# A nanobody against a DUF2853 family protein

The surface this nanobody covered on its target, a DUF2853 family protein from Phyllobacteriaceae, was mostly helical, with nonpolar side chains flanked by polar and charged ones. Every structure and binding outcome here was computed rather than measured.

Target sequence: MDDHLADIRRYDPTADAEAVERIVKYLGVALRNPRSVHIDPQESRQIARVRDKWCSGRLGCSDGEKCHLATEMAALAMDGDGEKRRVTFYYLVAKQLGRLEAL

Starting nanobody: QVQLQESGGGLVQAGGSLRLSCAASGSTFNIKFMGWYRQAPGKEREFVATITSRGGAIYADSVKGRFTISRDNAKNTVYLQMNSLKPEDTAVYYCAVQEWASANLLEGYDYWGQGTQVTVSS

Here is the predicted structure of the unmutated complex.
């Protein structure tokens, strides 16, 4: 299912469909796998991959503390929700870093 | 519109404690984050701590273990308990609130207070 934009807009009503599409493309096959279409922000290995591959890698953020804080703030924004979509988490991290335009 | 009023700043000796308060008023129903930033003379503003309405909190590494953020949702008030204060904690402390997770870490808050001075003498 491709309701990622609708889910993201629960947190950011201004979310642009093109930015979301680029995140979907980046994540690729992970979104077709039931084990990885969602993310657990309390699981340290999953969050470390987001910091290393998404923040530092794709988004180009060289400041480790900013990457760490961005993932924590994204997790807090989604706190209390049920299953957390990976696309939404990645979007919120990019937003916290001010890097949505880099997509 | 949201108006923010900070209080609790002042002069304290190293090792001492202060408690900052910030009350939000106006259109406060959608505040998602309340937090604190600080700016020392000649330096950029830096993140200190933030808390959600559900009580989840995040701290900058430089203050972890010494500062505690808390929030009273009924009063729309955020607090920062600052213990074991050091001269490098000297700064103007700003209260900030944000309705949703939408902006970057340096400019991430929709509403800011006027700031309260904290001075830690050695």
């Amino acid at each position: 299912m491709d309701d990622h934009l609708a889910d993201i807009r629960r947190y950011d009503p201004t979310a642009d469909a093109e930015a979301v599409e680029r995140i979907v493309k980046y994540l690729g096959v992970a979104l077709r796998n039931p084990r990885s279409v969602h993310i657990d922000p309390q699981e340290s290995r999953q969050i470390a991959r987001v910091r290393d591959k998404w923040c530092s890698g794709r988004l180009g953020c060289s400041d480790g503390e900013k990457c760490h804080l961005a993932t924590e703030m994204a997790a807090l924004a989604m706190d209390g929700d049920g299953e957390k979509r990976r696309v939404t988490f990645y979007y919120l991290v990019a937003k916290q870093l001010g890097r949505l335009e880099a997509l | 519109q949201v108006q923010l009023q900070e209080s609790g700043g002042g002069l304290v000796q190293a090792g001492g404690s202060l408690r900052l308060s910030c009350a939000a008023s106006g259109s406060t129903f959608n505040i998602k984050f309340m937090g604190w930033y600080r700016q020392a003379p000649g330096k950029e503003r830096e993140f200190v701590a933030t808390i959600t309405s559900r009580g989840g909190a995040i701290y900058a590494d430089s203050v972890k273990g010494r500062f505690t953020i808390s929030r009273d949702n009924a009063k729309n008030t955020v607090y920062l308990q600052m213990n074991s204060l050091k001269p490098e904690d000297t700064a103007v402390y700003y209260c900030a609130v944000q309705e949703w997770a939408s902006a970057n870490l340096l400019e991430g808050y929709d509403y800011w207070g006027q700031g309260t001075q904290v001075t830690v003498s050695s």

Numbering runs sequentially along each chain, without an antibody scheme. Initially, binder F33, F47, T52, I58 and L105 covered a patch formed by target L69, E72, M73, L76 and A77, while CDR3 reached target Y11, K95 and Q96. Each candidate carried mutations in the binder and was compared with the parent sequence, the best design up to that point.

## Y59F and L106Q

The Y59F/L106Q variant should bind about as well as the parent sequence. CDR2 residue 59 lost a marginal touch on target L69, and CDR3 residue 106 only grazed target K66 as either leucine or glutamine. Binder D61 lost its backbone hydrogen bond to target E65, apparently at little cost. The parent sequence stayed.

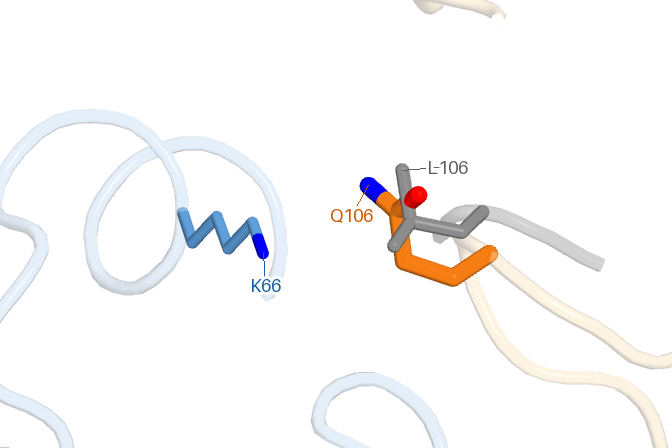
L106Q beside target K66, with the old side chain gray, the new one orange and target residues blue. Each close-up shows one of several predicted models, with close polar atoms joined by dashes; the discussion ignores those that don't recur across predictions.

## K32I and F33A

On this prediction, K32I with F33A would make binding much weaker. In CDR1, K32 had hydrogen-bonded to the backbone of target A77, and F33 had covered target M73, L76 and A77. Removing the ring plausibly left that nonpolar patch bare, but the candidate could not be placed reliably, so the explanation is tentative. Both were dropped.

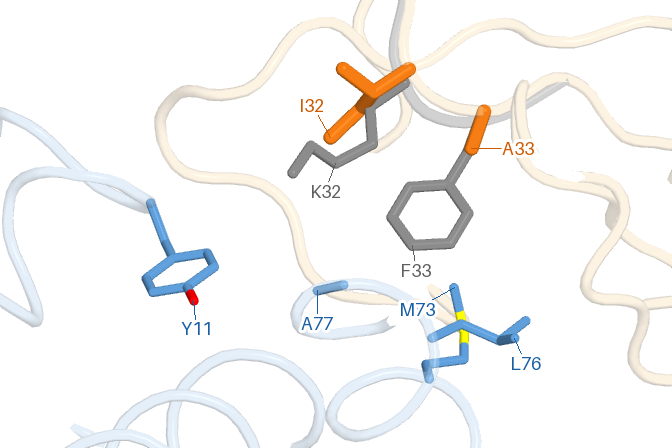
F33A and K32I laid onto the earlier design's pose, near target M73, L76 and A77.

## A103W and L105V

Predicted affinity for the A103W/L105V variant went down. In CDR3, tryptophan reached target M73 and Q96, improving on alanine's faint contacts. Valine kept the backbone hydrogen bond to target Q96 but lost leucine's packing against target L69, M73 and Q96. The shorter side chain may have cost more than the ring supplied, and neither was kept.

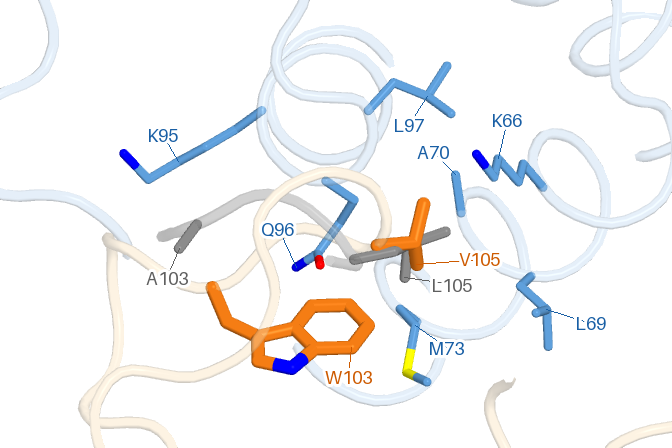
L105V and A103W with target L69, M73 and Q96.

## S102Y, A103P and L106F

With S102Y, A103P and L106F in CDR3, modelled binding went up. Serine had offered a backbone hydrogen bond to target K95. Tyrosine instead settled among target M73, A74, A77, L92, K95 and Q96, hydrogen-bonding to Q96 and the L92 backbone.

P103 met target M73 and made a backbone hydrogen bond to Q96, while F106 spread across target K66, L69 and Q96. Binder R54 also gained a salt bridge to target D79. Burying more nonpolar surface probably helped, though the credit cannot be divided. This became the parent sequence.

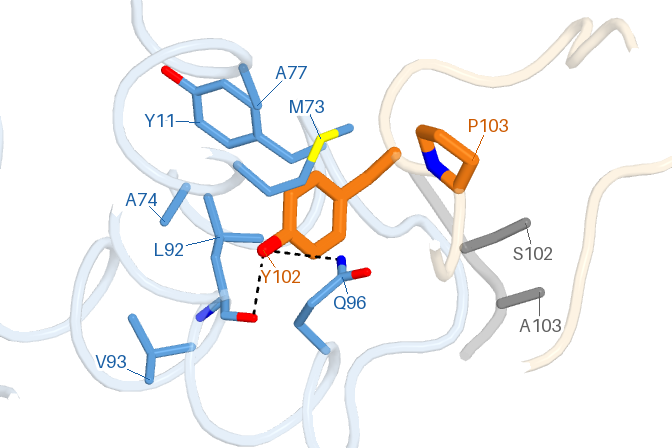
S102Y and A103P near target M73, A77, L92 and Q96, with the old binder laid onto the new pose.

## T52G and W100F

The T52G/W100F variant should bind more tightly than the parent sequence. In CDR2, glycine gave up most of threonine's contact with target L76. CDR3 residue 100 had no persistent target contact by now, with either ring. The contacts did not explain the gain, but both mutations were carried forward.

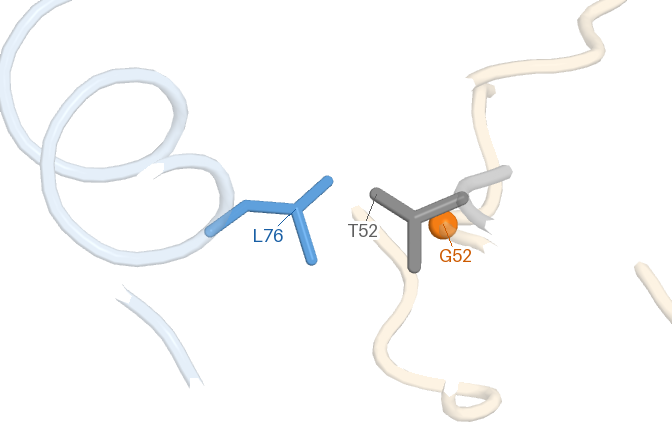
T52G beside target L76.

## R54N, A101L and Y102S

R54N, A101L and Y102S together were predicted to weaken binding. In CDR2, asparagine barely reached the target D79–G80 loop where arginine had rested. L101 picked up target D12 and P13, but S102 replaced the ring's broad packing with backbone hydrogen bonds to target Y11 and K95. These peripheral contacts seemed a poor exchange, and the parent sequence stood.

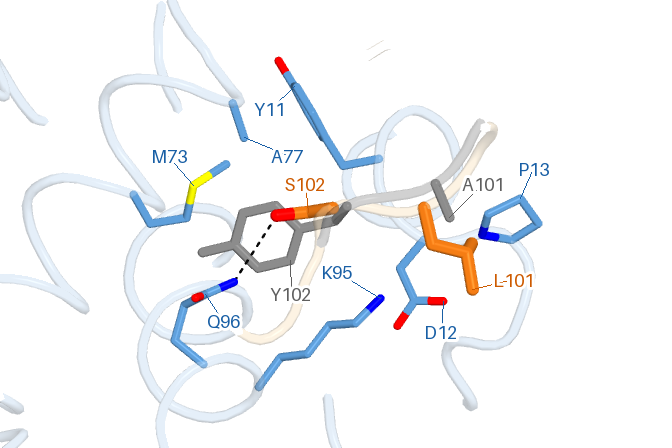
Y102S and A101L with target Y11, D12, P13, M73 and K95.

## R54N, Y102N and P103V

Computed affinity for the R54N/Y102N/P103V variant fell. V103 preserved proline's contacts with target M73 and Q96, making it the least likely cause. N54 only skimmed the target loop, and N102 lay against target Y11 and D12, vacating the pocket between M73 and L92. The candidate was set aside.

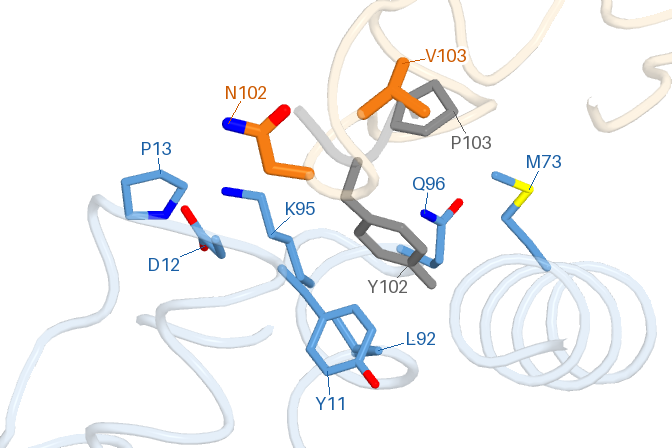
Y102N and P103V with target Y11, D12, M73, L92 and Q96.

## A57T and Q98G

With A57T and Q98G, predicted binding went up. T57 in CDR2 brushed target L76, which alanine had not, while CDR3 residue 98 had no lasting target contact before or after. Binder A101 gained packing on target Y11, but L105 lost packing on target Q96 and Y102 lost its hydrogen bond to the target A74 backbone. Glycine may have let the loop resettle, though the contacts gave no clear reason. Both joined the parent sequence.

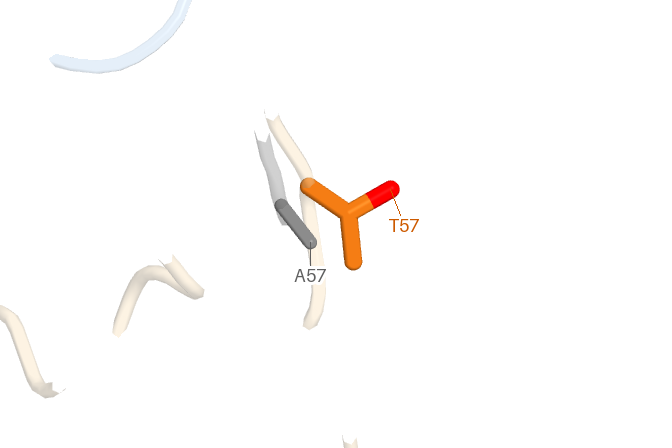
A57T, with no target residue close enough to be drawn.

## F29S and D110S

The F29S/D110S variant should bind about as tightly as the parent sequence. Neither position, in CDR1 and CDR3 respectively, engaged the target before or after, which fitted the indifferent result. Neither mutation was retained.

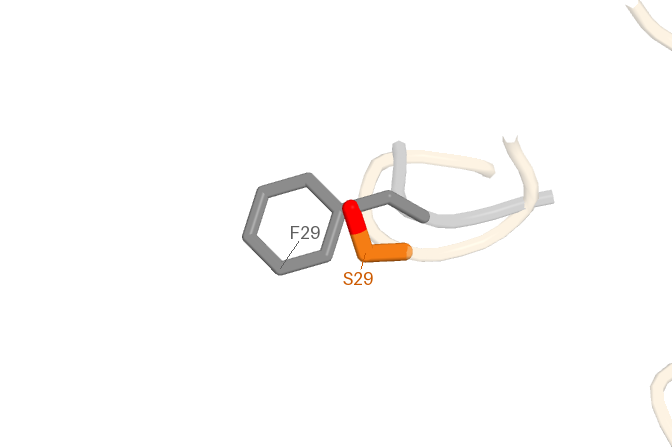
F29S, with no target residue near enough to show.

## G52L, I58L and Y102T

On this prediction, G52L, I58L and Y102T would weaken binding greatly. L52 reached target M73 and L76, while CDR2 residue 58 shifted from target L76 toward L69. T102 merely grazed target K95 and Q96, and binder F33 lost target L76 and A77. An emptied pocket and crowding beside F33 could both have contributed. All were discarded.

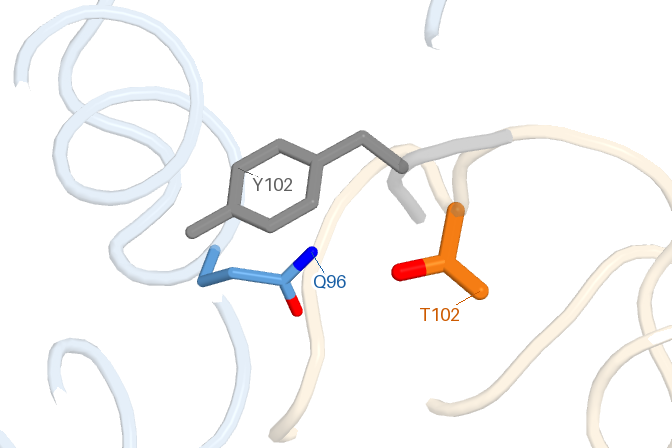
Y102T near target Q96, with the old binder laid onto the new pose.

## T50F and Y102H

Predicted affinity for the T50F/Y102H variant dropped sharply. CDR2 residue 50 went from brushing target L76 to resting on M73. Histidine kept the hydrogen bond to the target L92 backbone, but lost the one to Q96 and the packing on Y11, M73, A74 and A77. Binder F33 also left target A77. The smaller, more polar ring probably filled the pocket poorly, though F50 may share the blame. The parent sequence stayed.

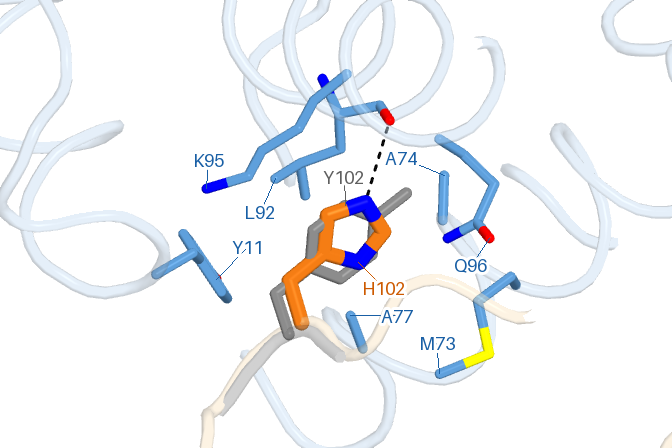
Y102H among target M73, A77, L92, K95 and Q96.

## Y59W and Y102F

With Y59W and Y102F, modelled binding went down. W59 remained peripheral, skimming target L69 and E72. F102 retained most of tyrosine's packing but lost target Y11 and the hydrogen bonds to L92 and Q96. That suggested the hydroxyl mattered, although Y59W was not tested separately. Neither was adopted.

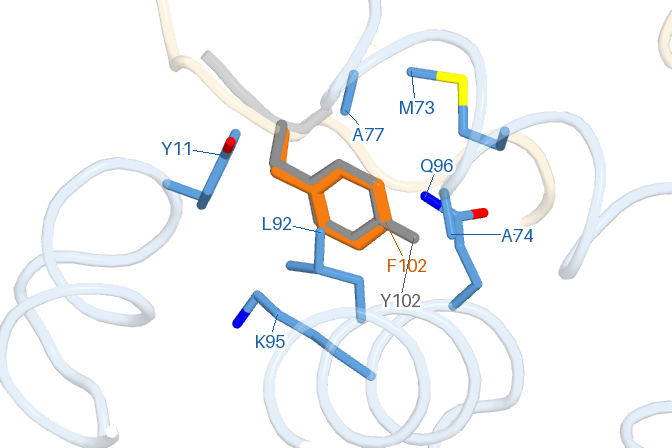
Y102F among target Y11, M73, L92 and Q96.

## Y102S and F106L

The Y102S/F106L variant should bind far less tightly than the parent sequence. S102 hardly reached target K95, and L106 kept target K66 but lost L69 and Q96. Binder F33 and P103 also came off target M73, so removing both rings seemed to loosen the wider interface. The reversions were dropped.

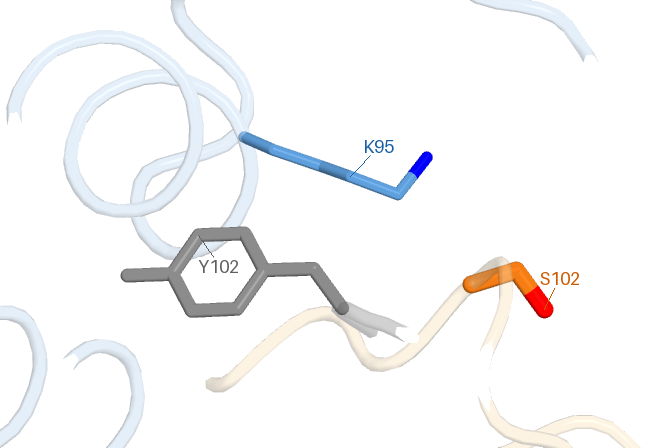
Y102S near target K95, with the old binder laid onto the new pose.

## R54E and N104T

R54E with N104T was predicted to make binding weaker. Glutamate lost contact with target D79 and G80, plausibly through repulsion from the aspartate. In CDR3, T104 lay against target Q96 but lacked asparagine's hydrogen bond to its backbone. Either loss could have mattered, and the parent sequence stood.

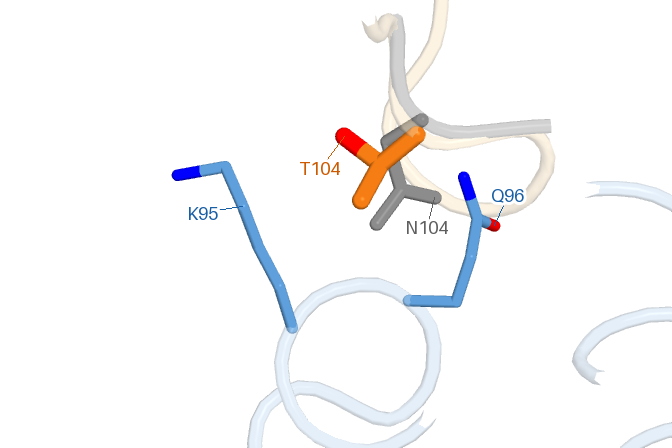
N104T beside target K95 and Q96.

## Y102M and N104Y

Computed affinity for the Y102M/N104Y variant declined. Methionine packed only against target L92 and K95, without tyrosine's hydrogen bonds, suggesting that nonpolar bulk alone was insufficient. Y104 traded the hydrogen bond to target Q96 for glancing contacts with M73 and Q96. Neither was kept.

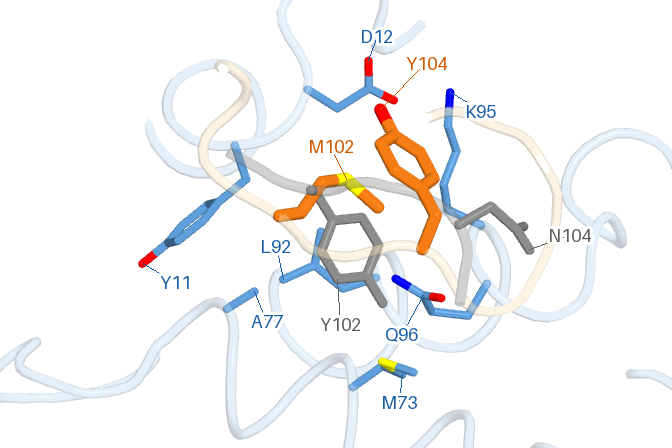
Y102M and N104Y with target M73, L92, K95 and Q96.

## G52R, G56P and F106Y

With G52R, G56P and F106Y, predicted binding fell steeply. R52 hydrogen-bonded to the backbone of target L76, A77 and D79, and P56 pressed more closely on target L76 and D79. However, binder R54 left the target loop, F33 lost target A77, and Y106 lost target L69 and barely met K66 and Q96. Replacing both glycines may have distorted CDR2, and the added hydroxyl may have suited the nonpolar edge poorly. The candidate was rejected.

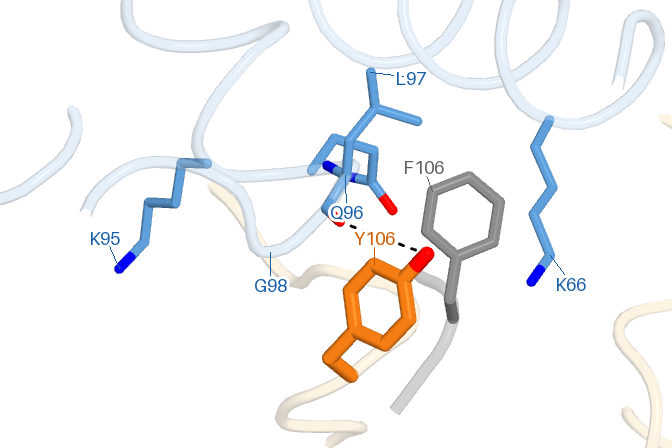
F106Y near target K66 and Q96, with the old binder laid onto the new pose.

## I58K, Y102S and Y109F

The I58K/Y102S/Y109F variant should bind much more weakly than the parent sequence. No dependable binding arrangement emerged, so only the old contacts offered clues. I58 had covered target E72, M73 and L76, a largely nonpolar spot for a lysine, and Y102 had filled the pocket. Y109 in CDR3 had only brushed target M73. None was carried forward.

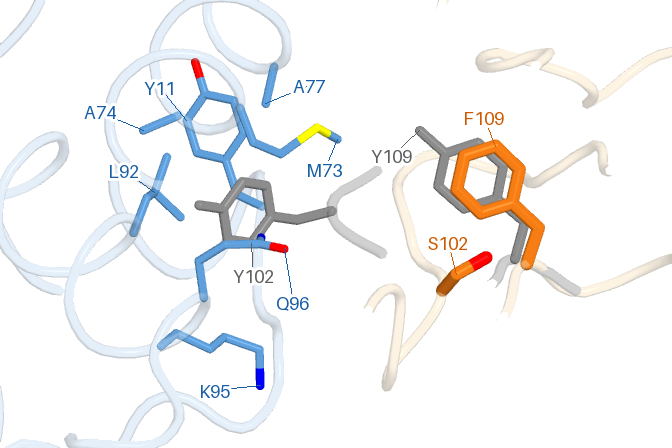
Y102S and Y109F laid onto the earlier design's pose, near target M73, L92 and Q96.

## R54F and Y109D

On this prediction, R54F with Y109D would make binding weaker. Phenylalanine kept contact with target D79 but lost G80, and offered no charge to complement the aspartate. D109 lost tyrosine's faint touch on target M73. The individual costs were unresolved, and the parent sequence stayed.

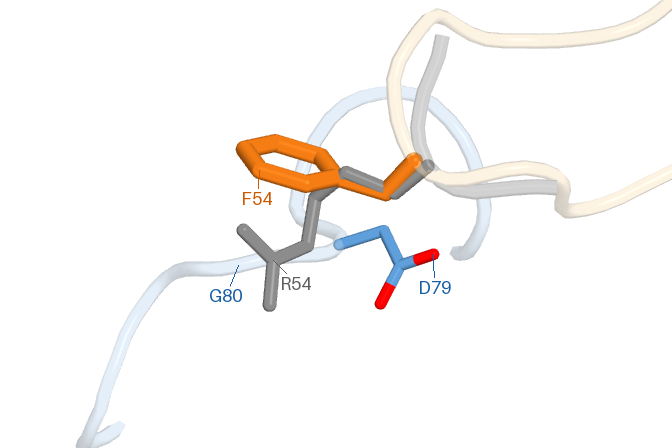
R54F beside target D79 and G80.

## What the target asked of a binder

The best design carried T52G, A57T, Q98G, W100F, S102Y, A103P and L106F. It was predicted to bind far better than the starting nanobody, with a confidently modelled interface.

Final nanobody: QVQLQESGGGLVQAGGSLRLSCAASGSTFNIKFMGWYRQAPGKEREFVATIGSRGGTIYADSVKGRFTISRDNAKNTVYLQMNSLKPEDTAVYYCAVGEFAYPNLFEGYDYWGQGTQVTVSS

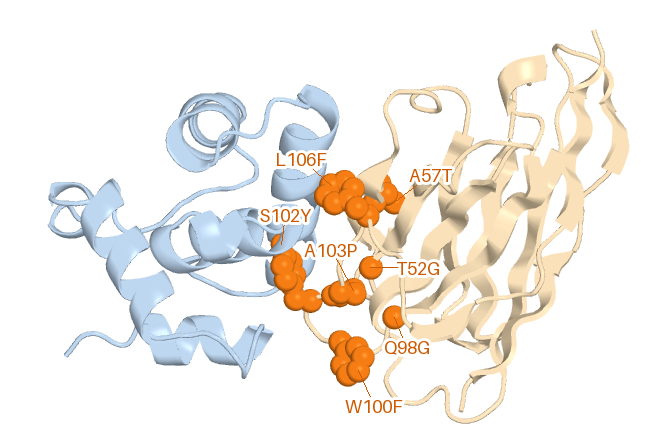
The final complex, with the target pale blue, the binder pale orange and side chains differing from the start as orange spheres.

The predictions favored tyrosine at binder 102, its ring among target M73, A74, A77 and L92, with hydrogen bonds to Q96 and the L92 backbone. Every candidate that replaced it fared worse, though each carried other mutations too.

They also favored nonpolar cover for target L69, M73 and L76, supplied by binder F33, F47, I58, P103, L105 and F106. Target Q96 took hydrogen bonds from binder N104 and the backbone at 103 and 105, while binder R54 suited the acidic D79 loop.

On the same predictions, the things to avoid were shrinking F33, Y102, L105 or F106, putting bulk at binder 52, and removing the positive charge at 54. Since all these mutations came in combinations, each preference remains an inference.